# Antibody Fv design against a winged helix-turn-helix regulator

Target, a bacterial winged helix-turn-helix transcriptional regulator: MKVKDNCWCNKQASEEILELESFLKIIADKNRLRIVCFLDKKGETCVCDIFKNLELSQNLTSHHLKKLRDAFLLDERKEGVFVFYSINRREFKKQEDLLRKIILNKK

Starting Fv, with heavy (HC) and light (LC) chains each numbered sequentially: VH: QVQLQESGAEVMKPGASVKISCKATGYTFTSNYMEWVKQRPGHGLEWIGEISPDNGKAYYNEKFKGKATFTADTSSNTAYMQLSSLTSEDSAVYYCARAYSLIDYWGQGTTLTVSS VL: DIELTQSPATLSVTPGDSVSLSCRASQSVDKKLHWYQQKSHESPRLLIKYAFLQSSGIPSRFSGSGSGTDFTLSINSVETEDFGMYFCQQGFSAPRTFGGGTKLEIK

Co-folded model of the target and the binder:
Amino acid sequence: MKVKDNCWCNKQASEEILELESFLKIIADKNRLRIVCFLDKKGETCVCDIFKNLELSQNLTSHHLKKLRDAFLLDERKEGVFVFYSINRREFKKQEDLLRKIILNKK
Amino acid sequence: QVQLQESGAEVMKPGASVKISCKATGYTFTSNYMEWVKQRPGHGLEWIGEISPDNGKAYYNEKFKGKATFTADTSSNTAYMQLSSLTSEDSAVYYCARAYSLIDYWGQGTTLTVSS
Amino acid sequence: DIELTQSPATLSVTPGDSVSLSCRASQSVDKKLHWYQQKSHESPRLLIKYAFLQSSGIPSRFSGSGSGTDFTLSINSVETEDFGMYFCQQGFSAPRTFGGGTKLEIK
């Protein structure tokens, strides 16, 4: 196995580390992780079903959904009075690729 | 070489609609967001929103909801922005811009003039 | 929306001077603050990404610093080609927003 001289961990900063750090700060919350996990498995879901299935208050659920949406991690669709959320899979794929590149030594 | 080629300048009347195109070359169109930005003297730069060309999903700045509509054609690697119900407030230079994590390449800009 | 306030609005300098341009955010944008240069009749050009990382091909006389709410773009020994507009932009939270700009002009 060949040792790489330009490992990301040896640099004071890189675009990849800074981008991943920002994502991890947003995800580092138990309830936001539960919401992301739920949406990943169920697909596009209305707000009412999200807080009912996760047994969270409506206000707490809306708070976390707003944080995720404002960070570009969710797609939103309004249909009448209902608001639906789904995973921005492109953004999560980007973050998965960054994680694999930095930690799992995958190109 | 990354290039974003926008459609040419437009002169339009109030109440009309216009569609600005942005043809992308030199990169994987579907792996990057396309951003749209408005520039007017005295109002600086305003983010209109973005589209993900791989699935057509768009995020609009609330200020521009109902005004701007984004589409993307992956067969021609071209993004489009339609502006509806034009007023003099819509007279501006409009940029498309590529973003993976941040805007790193800009189109040349499309000048829109709305006059009666 | 996160407001970015740039100061001063105009800087009049002689080539060879060193200058600093300020960008203040109304709330933390972490390090997701980027700087663009726009010369007369041109599109913006990316100078500094993530507060301090130079974009490819940018002269070393351009540097950036800051995090959270206070950011600085520094130009050591301004050259005649540097005159134009400078904008900061935050990508931390939707909607993405730009500062009002600083015009760098010849004294």

All structures and binding effects described here are predicted by computation, not measured.

## CDR contacts with target E19 and E91

The first trial makes the substitution HC S101H in CDR-H3, and predicted binding is essentially unaltered from the reference, meaning the best design so far, here the starting Fv. Serine rests against target E19 and hydrogen-bonds to target K94. Histidine gives up that bond but lies against both target E15 and E19, which may be an even trade. Serine stays.

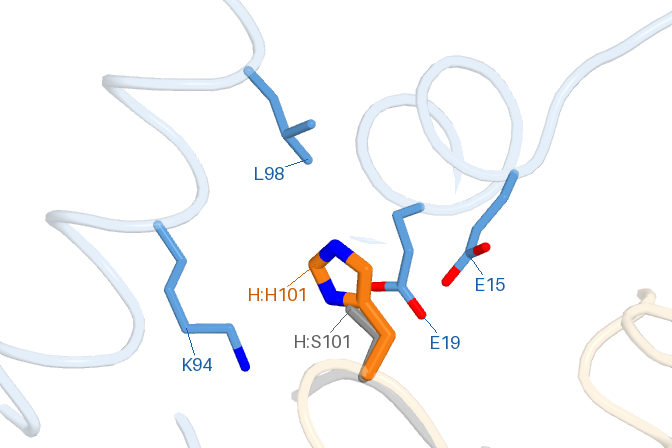
HC S101H, with the old side chain in gray, the new one in orange, and target E15, E19, K94 and L98 in blue. Here and below, any dashes link polar atoms that lie close in one sampled model; the text counts only contacts that most of the models share.

With the reference as the baseline, combining HC S52D, LC K32N and LC F52Y sharply lowers predicted affinity. In the reference, HC S52 grazes target R90, LC K32 forms a salt bridge with target E19, and LC F52 covers target A13 and L18. The variant cannot be placed reliably on the target. Losing the salt bridge is a plausible cause, but the three substitutions cannot be separated, and none is kept.

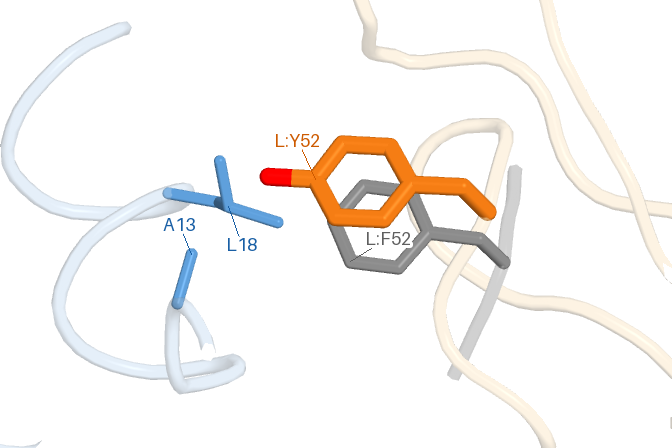
LC F52Y with target A13 and L18.

The CDR-H1 variant HC Y33F shows a loss of predicted affinity. Tyrosine leans on target R90 and hydrogen-bonds to target E91, whereas phenylalanine hardly reaches either. A bond from HC Y59 to target R69 also disappears. The HC Y33 hydroxyl probably both engages the glutamate and holds the ring in position, and tyrosine is retained.

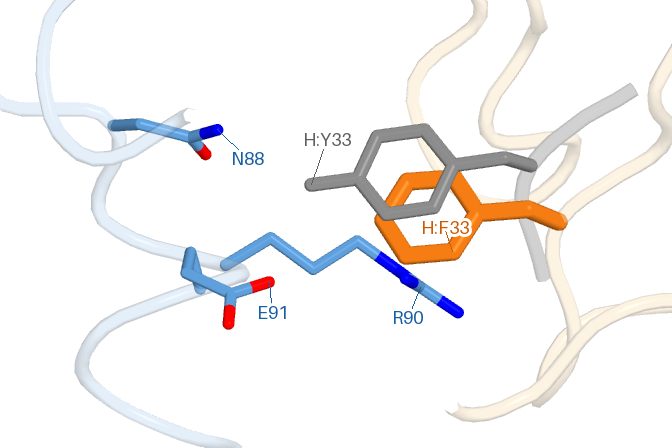
HC Y33F with target N88, R90 and E91.

## The light chain at target F72 and E19

The binder bearing LC A94S, in CDR-L3, is expected to hold the target about as well as the reference. Both residues touch target D70 and F72 and make a backbone-to-backbone hydrogen bond with that aspartate. Nearby, HC Y59 switches its hydrogen bond from target R69 to D75, while HC W47 and E50 lose contact with target F72. A small polar side chain seems tolerated without adding anything, and alanine stays.

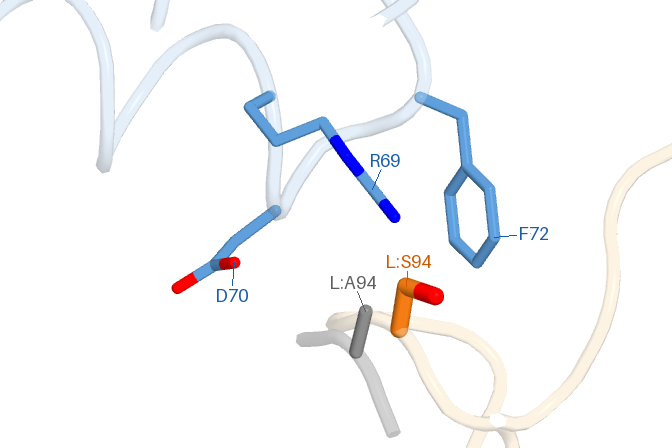
LC A94S with target R69, D70 and F72.

At the same position, the predicted effect of LC A94K is unfavorable. Lysine preserves the backbone bond and the contact with target F72 but no longer packs against target D70, and HC Y59 loses its bond to target R69 and its contact with target F72. No salt bridge forms in return. A positive charge may sit poorly beside target R69, and the substitution is dropped.

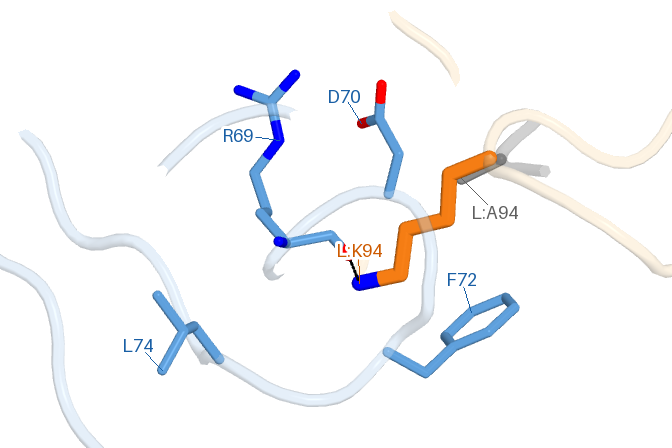
LC A94K with target R69, D70, F72 and L74.

With LC Y50F in CDR-L2, the target is predicted to be engaged better than by the reference. Tyrosine lies on target E15 and L18 and hydrogen-bonds to target E19; phenylalanine simply packs against these residues. HC L102 now reaches target E15 and LC L53 reaches target A13, although HC Y59 loses its bond to target R69. Burying a hydroxyl costs its interactions with water, and here the bond may not repay that cost. The LC Y50F design becomes the reference.

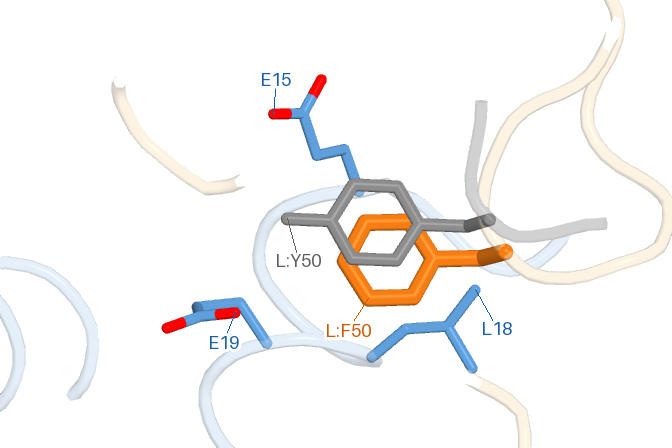
LC Y50F with target E15, L18 and E19.

Following LC K32R in CDR-L1, computed binding is reduced. Arginine, like lysine, forms a salt bridge with target E19 and touches target S22, so the contacts do not explain the loss. Positive charge alone appears insufficient, and lysine is kept.

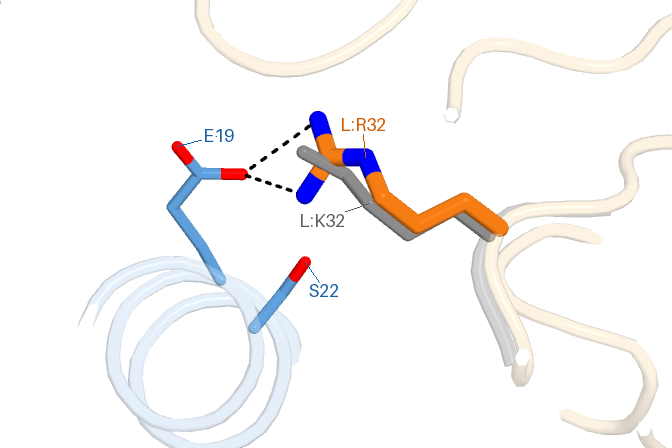
LC K32R with target E19 and S22.

## The heavy chain beside target R90

Relative to the reference, HC D54E in CDR-H2 keeps predicted affinity near baseline. Aspartate only brushes target R90, while the longer glutamate packs against it and forms a salt bridge. The cost of desolvating and ordering a flexible side chain may cancel the benefit of that pairing. The reference is unchanged.

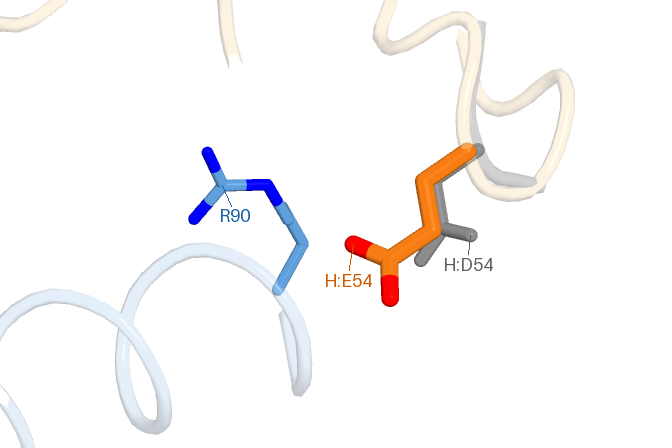
HC D54E beside target R90.

The variant HC N32E, in CDR-H1, brings a predicted affinity loss and is discarded. Neither asparagine nor glutamate does more than skim target R90, so the added charge gains no salt bridge. HC S52 picks up a hydrogen bond to that arginine, which leaves the loss without a clear explanation in the contacts.

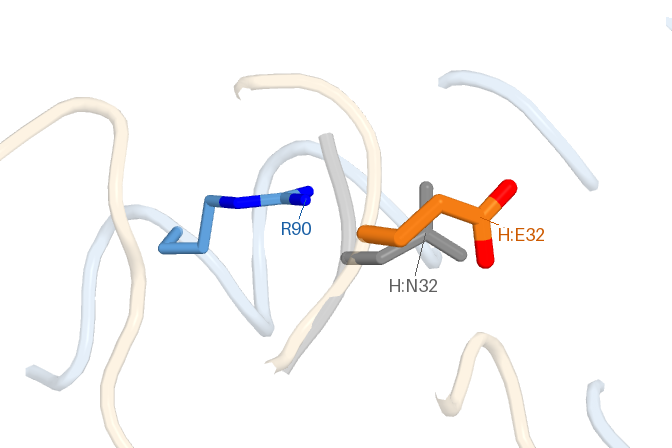
HC N32E beside target R90.

## The light-chain loops and CDR-H3

The binder bearing LC K32N, LC F50Y and LC A94L is predicted to stick far worse than the reference. No dependable bound structure emerges, so its contacts are unknown. The trial removes the charge that pairs with target E19, restores the hydroxyl at LC position 50, and puts a branched side chain at the position facing target D70 and F72. Any of these could contribute, and none is carried forward.

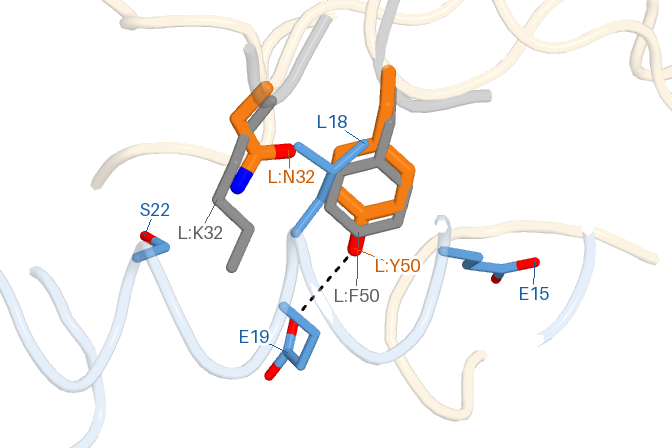
LC F50Y and LC K32N with target E15, L18, E19 and S22.

HC S101H, now tried on the reference containing LC F50, is computed to be unfavorable for binding. In this background, serine hydrogen-bonds to target E15. Histidine still touches target E15 and E19 and extends to target L98, but that bond goes, as does the contact between HC L102 and target E15. New bonds from HC T30 and S52 to target R90 apparently do not compensate. Serine stays, and its different role here may explain why the same substitution is neutral in the starting Fv.

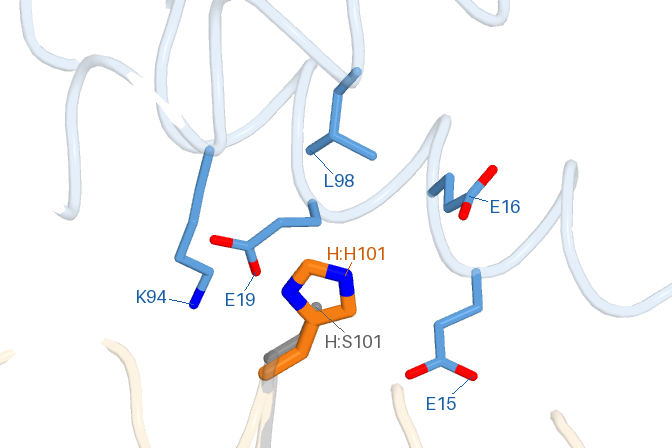
HC S101H with target E15, E16, E19, K94 and L98.

With LC K31Y, LC K32N and LC F50Y in place, modelled binding is far weaker than for the reference. LC Y31 settles on target L18, which the lysine scarcely meets. However, LC N32 makes no lasting target contact and LC Y50 does not reach target E19, so both positions let go of that glutamate. The set is rejected. Every combination so far containing LC K32N fares very poorly, which casts suspicion on it without isolating it.

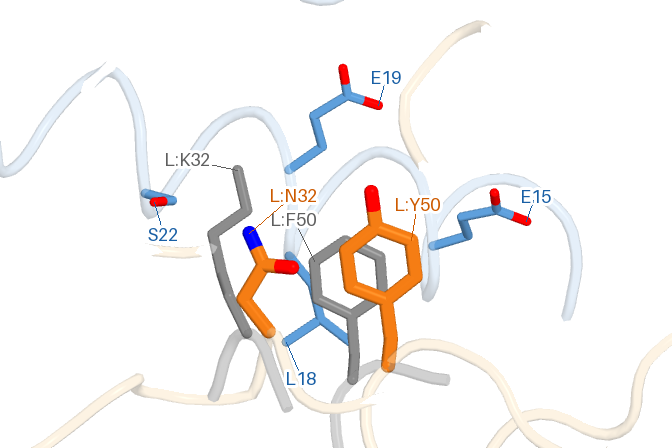
LC F50Y and LC K32N beside target E15, L18, E19 and S22.

Following LC G91L in CDR-L3, predicted binding is greatly reduced. Glycine is only marginally in contact with target F72, and leucine finds no stable partner. Among other shifts, HC Y59 comes off target F72, HC L102 off target E15, and LC L53 off target S14. Changes this widespread suggest that the added bulk disturbs the arrangement of the loops. Glycine is retained.

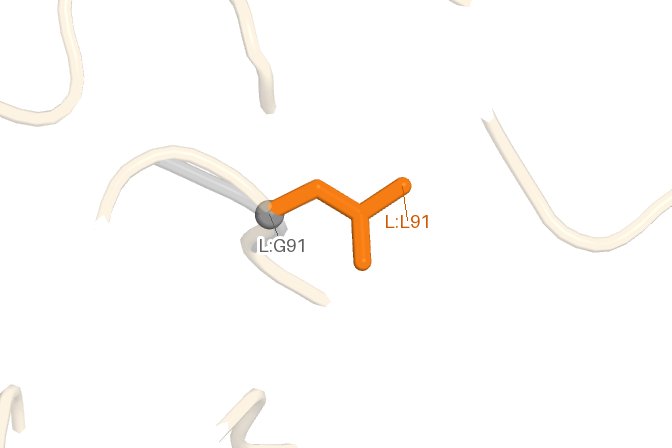
LC G91L, with no target residue near enough to be drawn.

Against the reference, HC Y100L in CDR-H3 steeply lowers expected affinity. Leucine keeps both the backbone hydrogen bond and the packing with target K94, and the contact shifts around target A13 and E15 hardly account for so large a loss. The aromatic ring may fill space or support the loop in a way leucine cannot. Tyrosine stays.

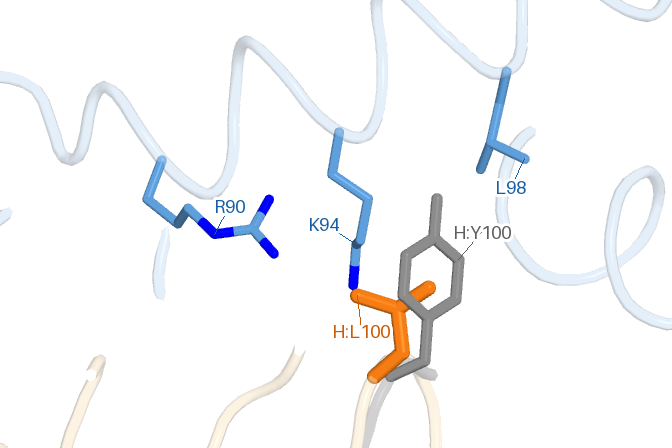
HC Y100L with target R90, K94 and L98.

## The target R69–D75 patch and R90

The CDR-H2 variant HC Y59F gives a gain in predicted affinity. Both rings lie against target R69 and F72, and the tyrosine makes no hydrogen bond to the target in this reference, so removing an idle hydroxyl may help. HC E62 also gains a salt bridge with target R69, though it approaches the like-charged target E76. Meanwhile HC S31 loses its backbone bond to target R90, and HC K57 its salt bridge with target D75. This variant becomes the reference.

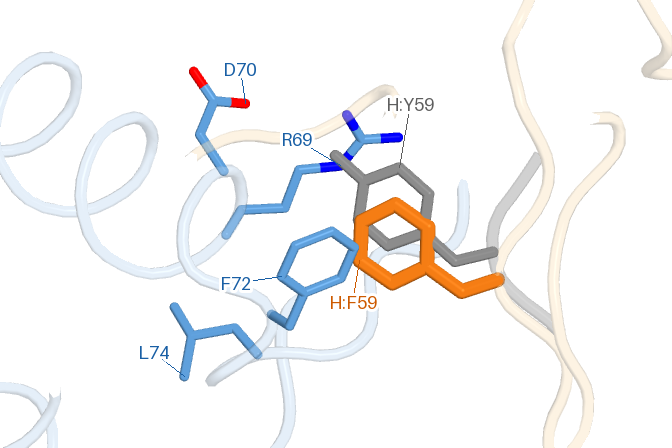
HC Y59F with target R69, D70, F72 and L74.

The binder bearing HC S31M, HC F59K and LC A94M is expected to stick better than the reference. HC K59 keeps the contact with target F72, hydrogen-bonds to the backbone of target L74 and forms a salt bridge with target D75. It leaves target R69, which LC M94 now reaches while preserving alanine's contacts. HC E62 loses its salt bridge with that arginine, but the repelling HC K65 is no longer close to it. HC M31, like serine, only grazes target R90.

Lysine seems suited to this patch, with a hydrocarbon stem for the aromatic ring and a charged tip for the aspartate, but no single substitution can be credited. All three enter the reference.

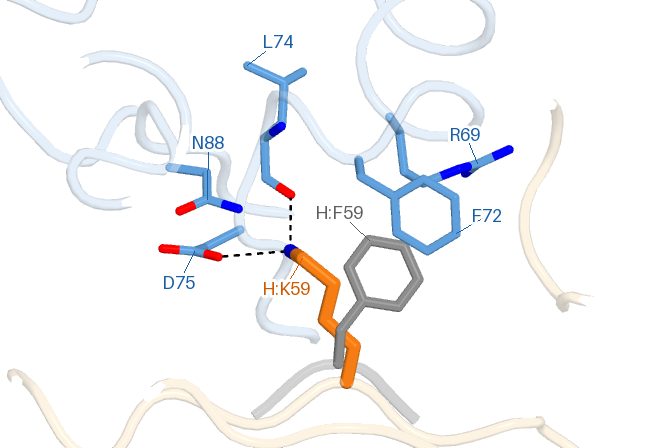
HC F59K with target R69, F72, L74, D75 and N88.

On this reference, HC D54E is again about neutral for predicted binding. Aspartate now already packs and forms a salt bridge with target R90, and glutamate does the same. The extra length appears to offer nothing, and aspartate remains.

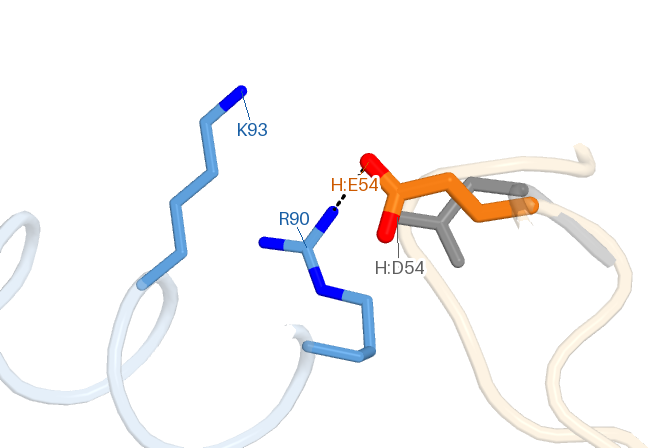
HC D54E with target R90 and K93.

With LC M94G in place, the target is predicted to be engaged less well than by the reference. The backbone bond to target D70 survives, but packing against target R69, D70 and F72 is lost, and HC E50 also comes off target F72. This supports a role for side-chain packing here, although it does not compare methionine with alanine. Methionine is kept.

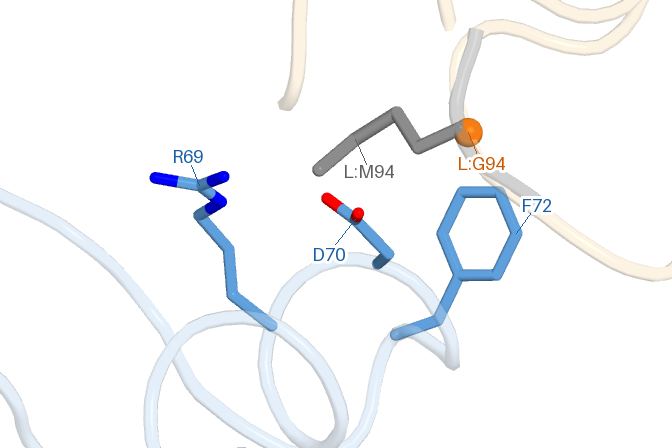
LC M94G with target R69, D70 and F72.

## The whole interface

The best design overall carries HC S31M, HC Y59K, LC Y50F and LC A94M relative to the start. It is predicted to bind far better than the starting Fv, and its interface is modelled with confidence.

Final design: VH: QVQLQESGAEVMKPGASVKISCKATGYTFTMNYMEWVKQRPGHGLEWIGEISPDNGKAKYNEKFKGKATFTADTSSNTAYMQLSSLTSEDSAVYYCARAYSLIDYWGQGTTLTVSS VL: DIELTQSPATLSVTPGDSVSLSCRASQSVDKKLHWYQQKSHESPRLLIKFAFLQSSGIPSRFSGSGSGTDFTLSINSVETEDFGMYFCQQGFSMPRTFGGGTKLEIK

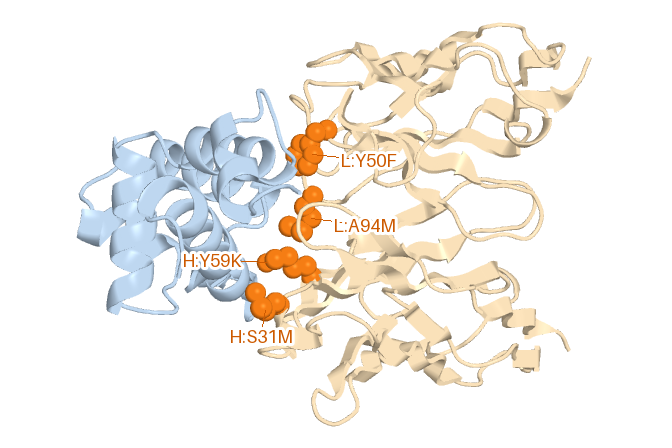
The final complex, with the target in pale blue, the binder in pale orange and side chains that differ from the start as orange spheres.

Along the target helix bearing E15, L18 and E19, the predictions favor nonpolar packing flanked by complementary charges. Phenylalanine is preferred to tyrosine at LC position 50, with LC F52 and L53 extending the surface. LC K32, K49 and D30 pair with target E19, E15 and K25, respectively, and a small serine suits HC position 101.

Around target F72, they favor an uncharged side chain at LC position 94 that packs while its backbone bonds to target D70. The best combination has methionine there and lysine at HC position 59, facing target D75. Near target R90, E91 and K94, they favor tyrosines at HC positions 33 and 100, while either acidic residue serves at HC position 54.

The predictions argue against leucine in place of LC G91 or HC Y100, lysine or glycine at LC position 94, glutamate at HC position 32, and replacing LC K32, even with arginine. Tyrosine hydroxyls need judging site by site: removing one improves predicted binding at LC position 50 and HC position 59, but weakens it at HC position 33.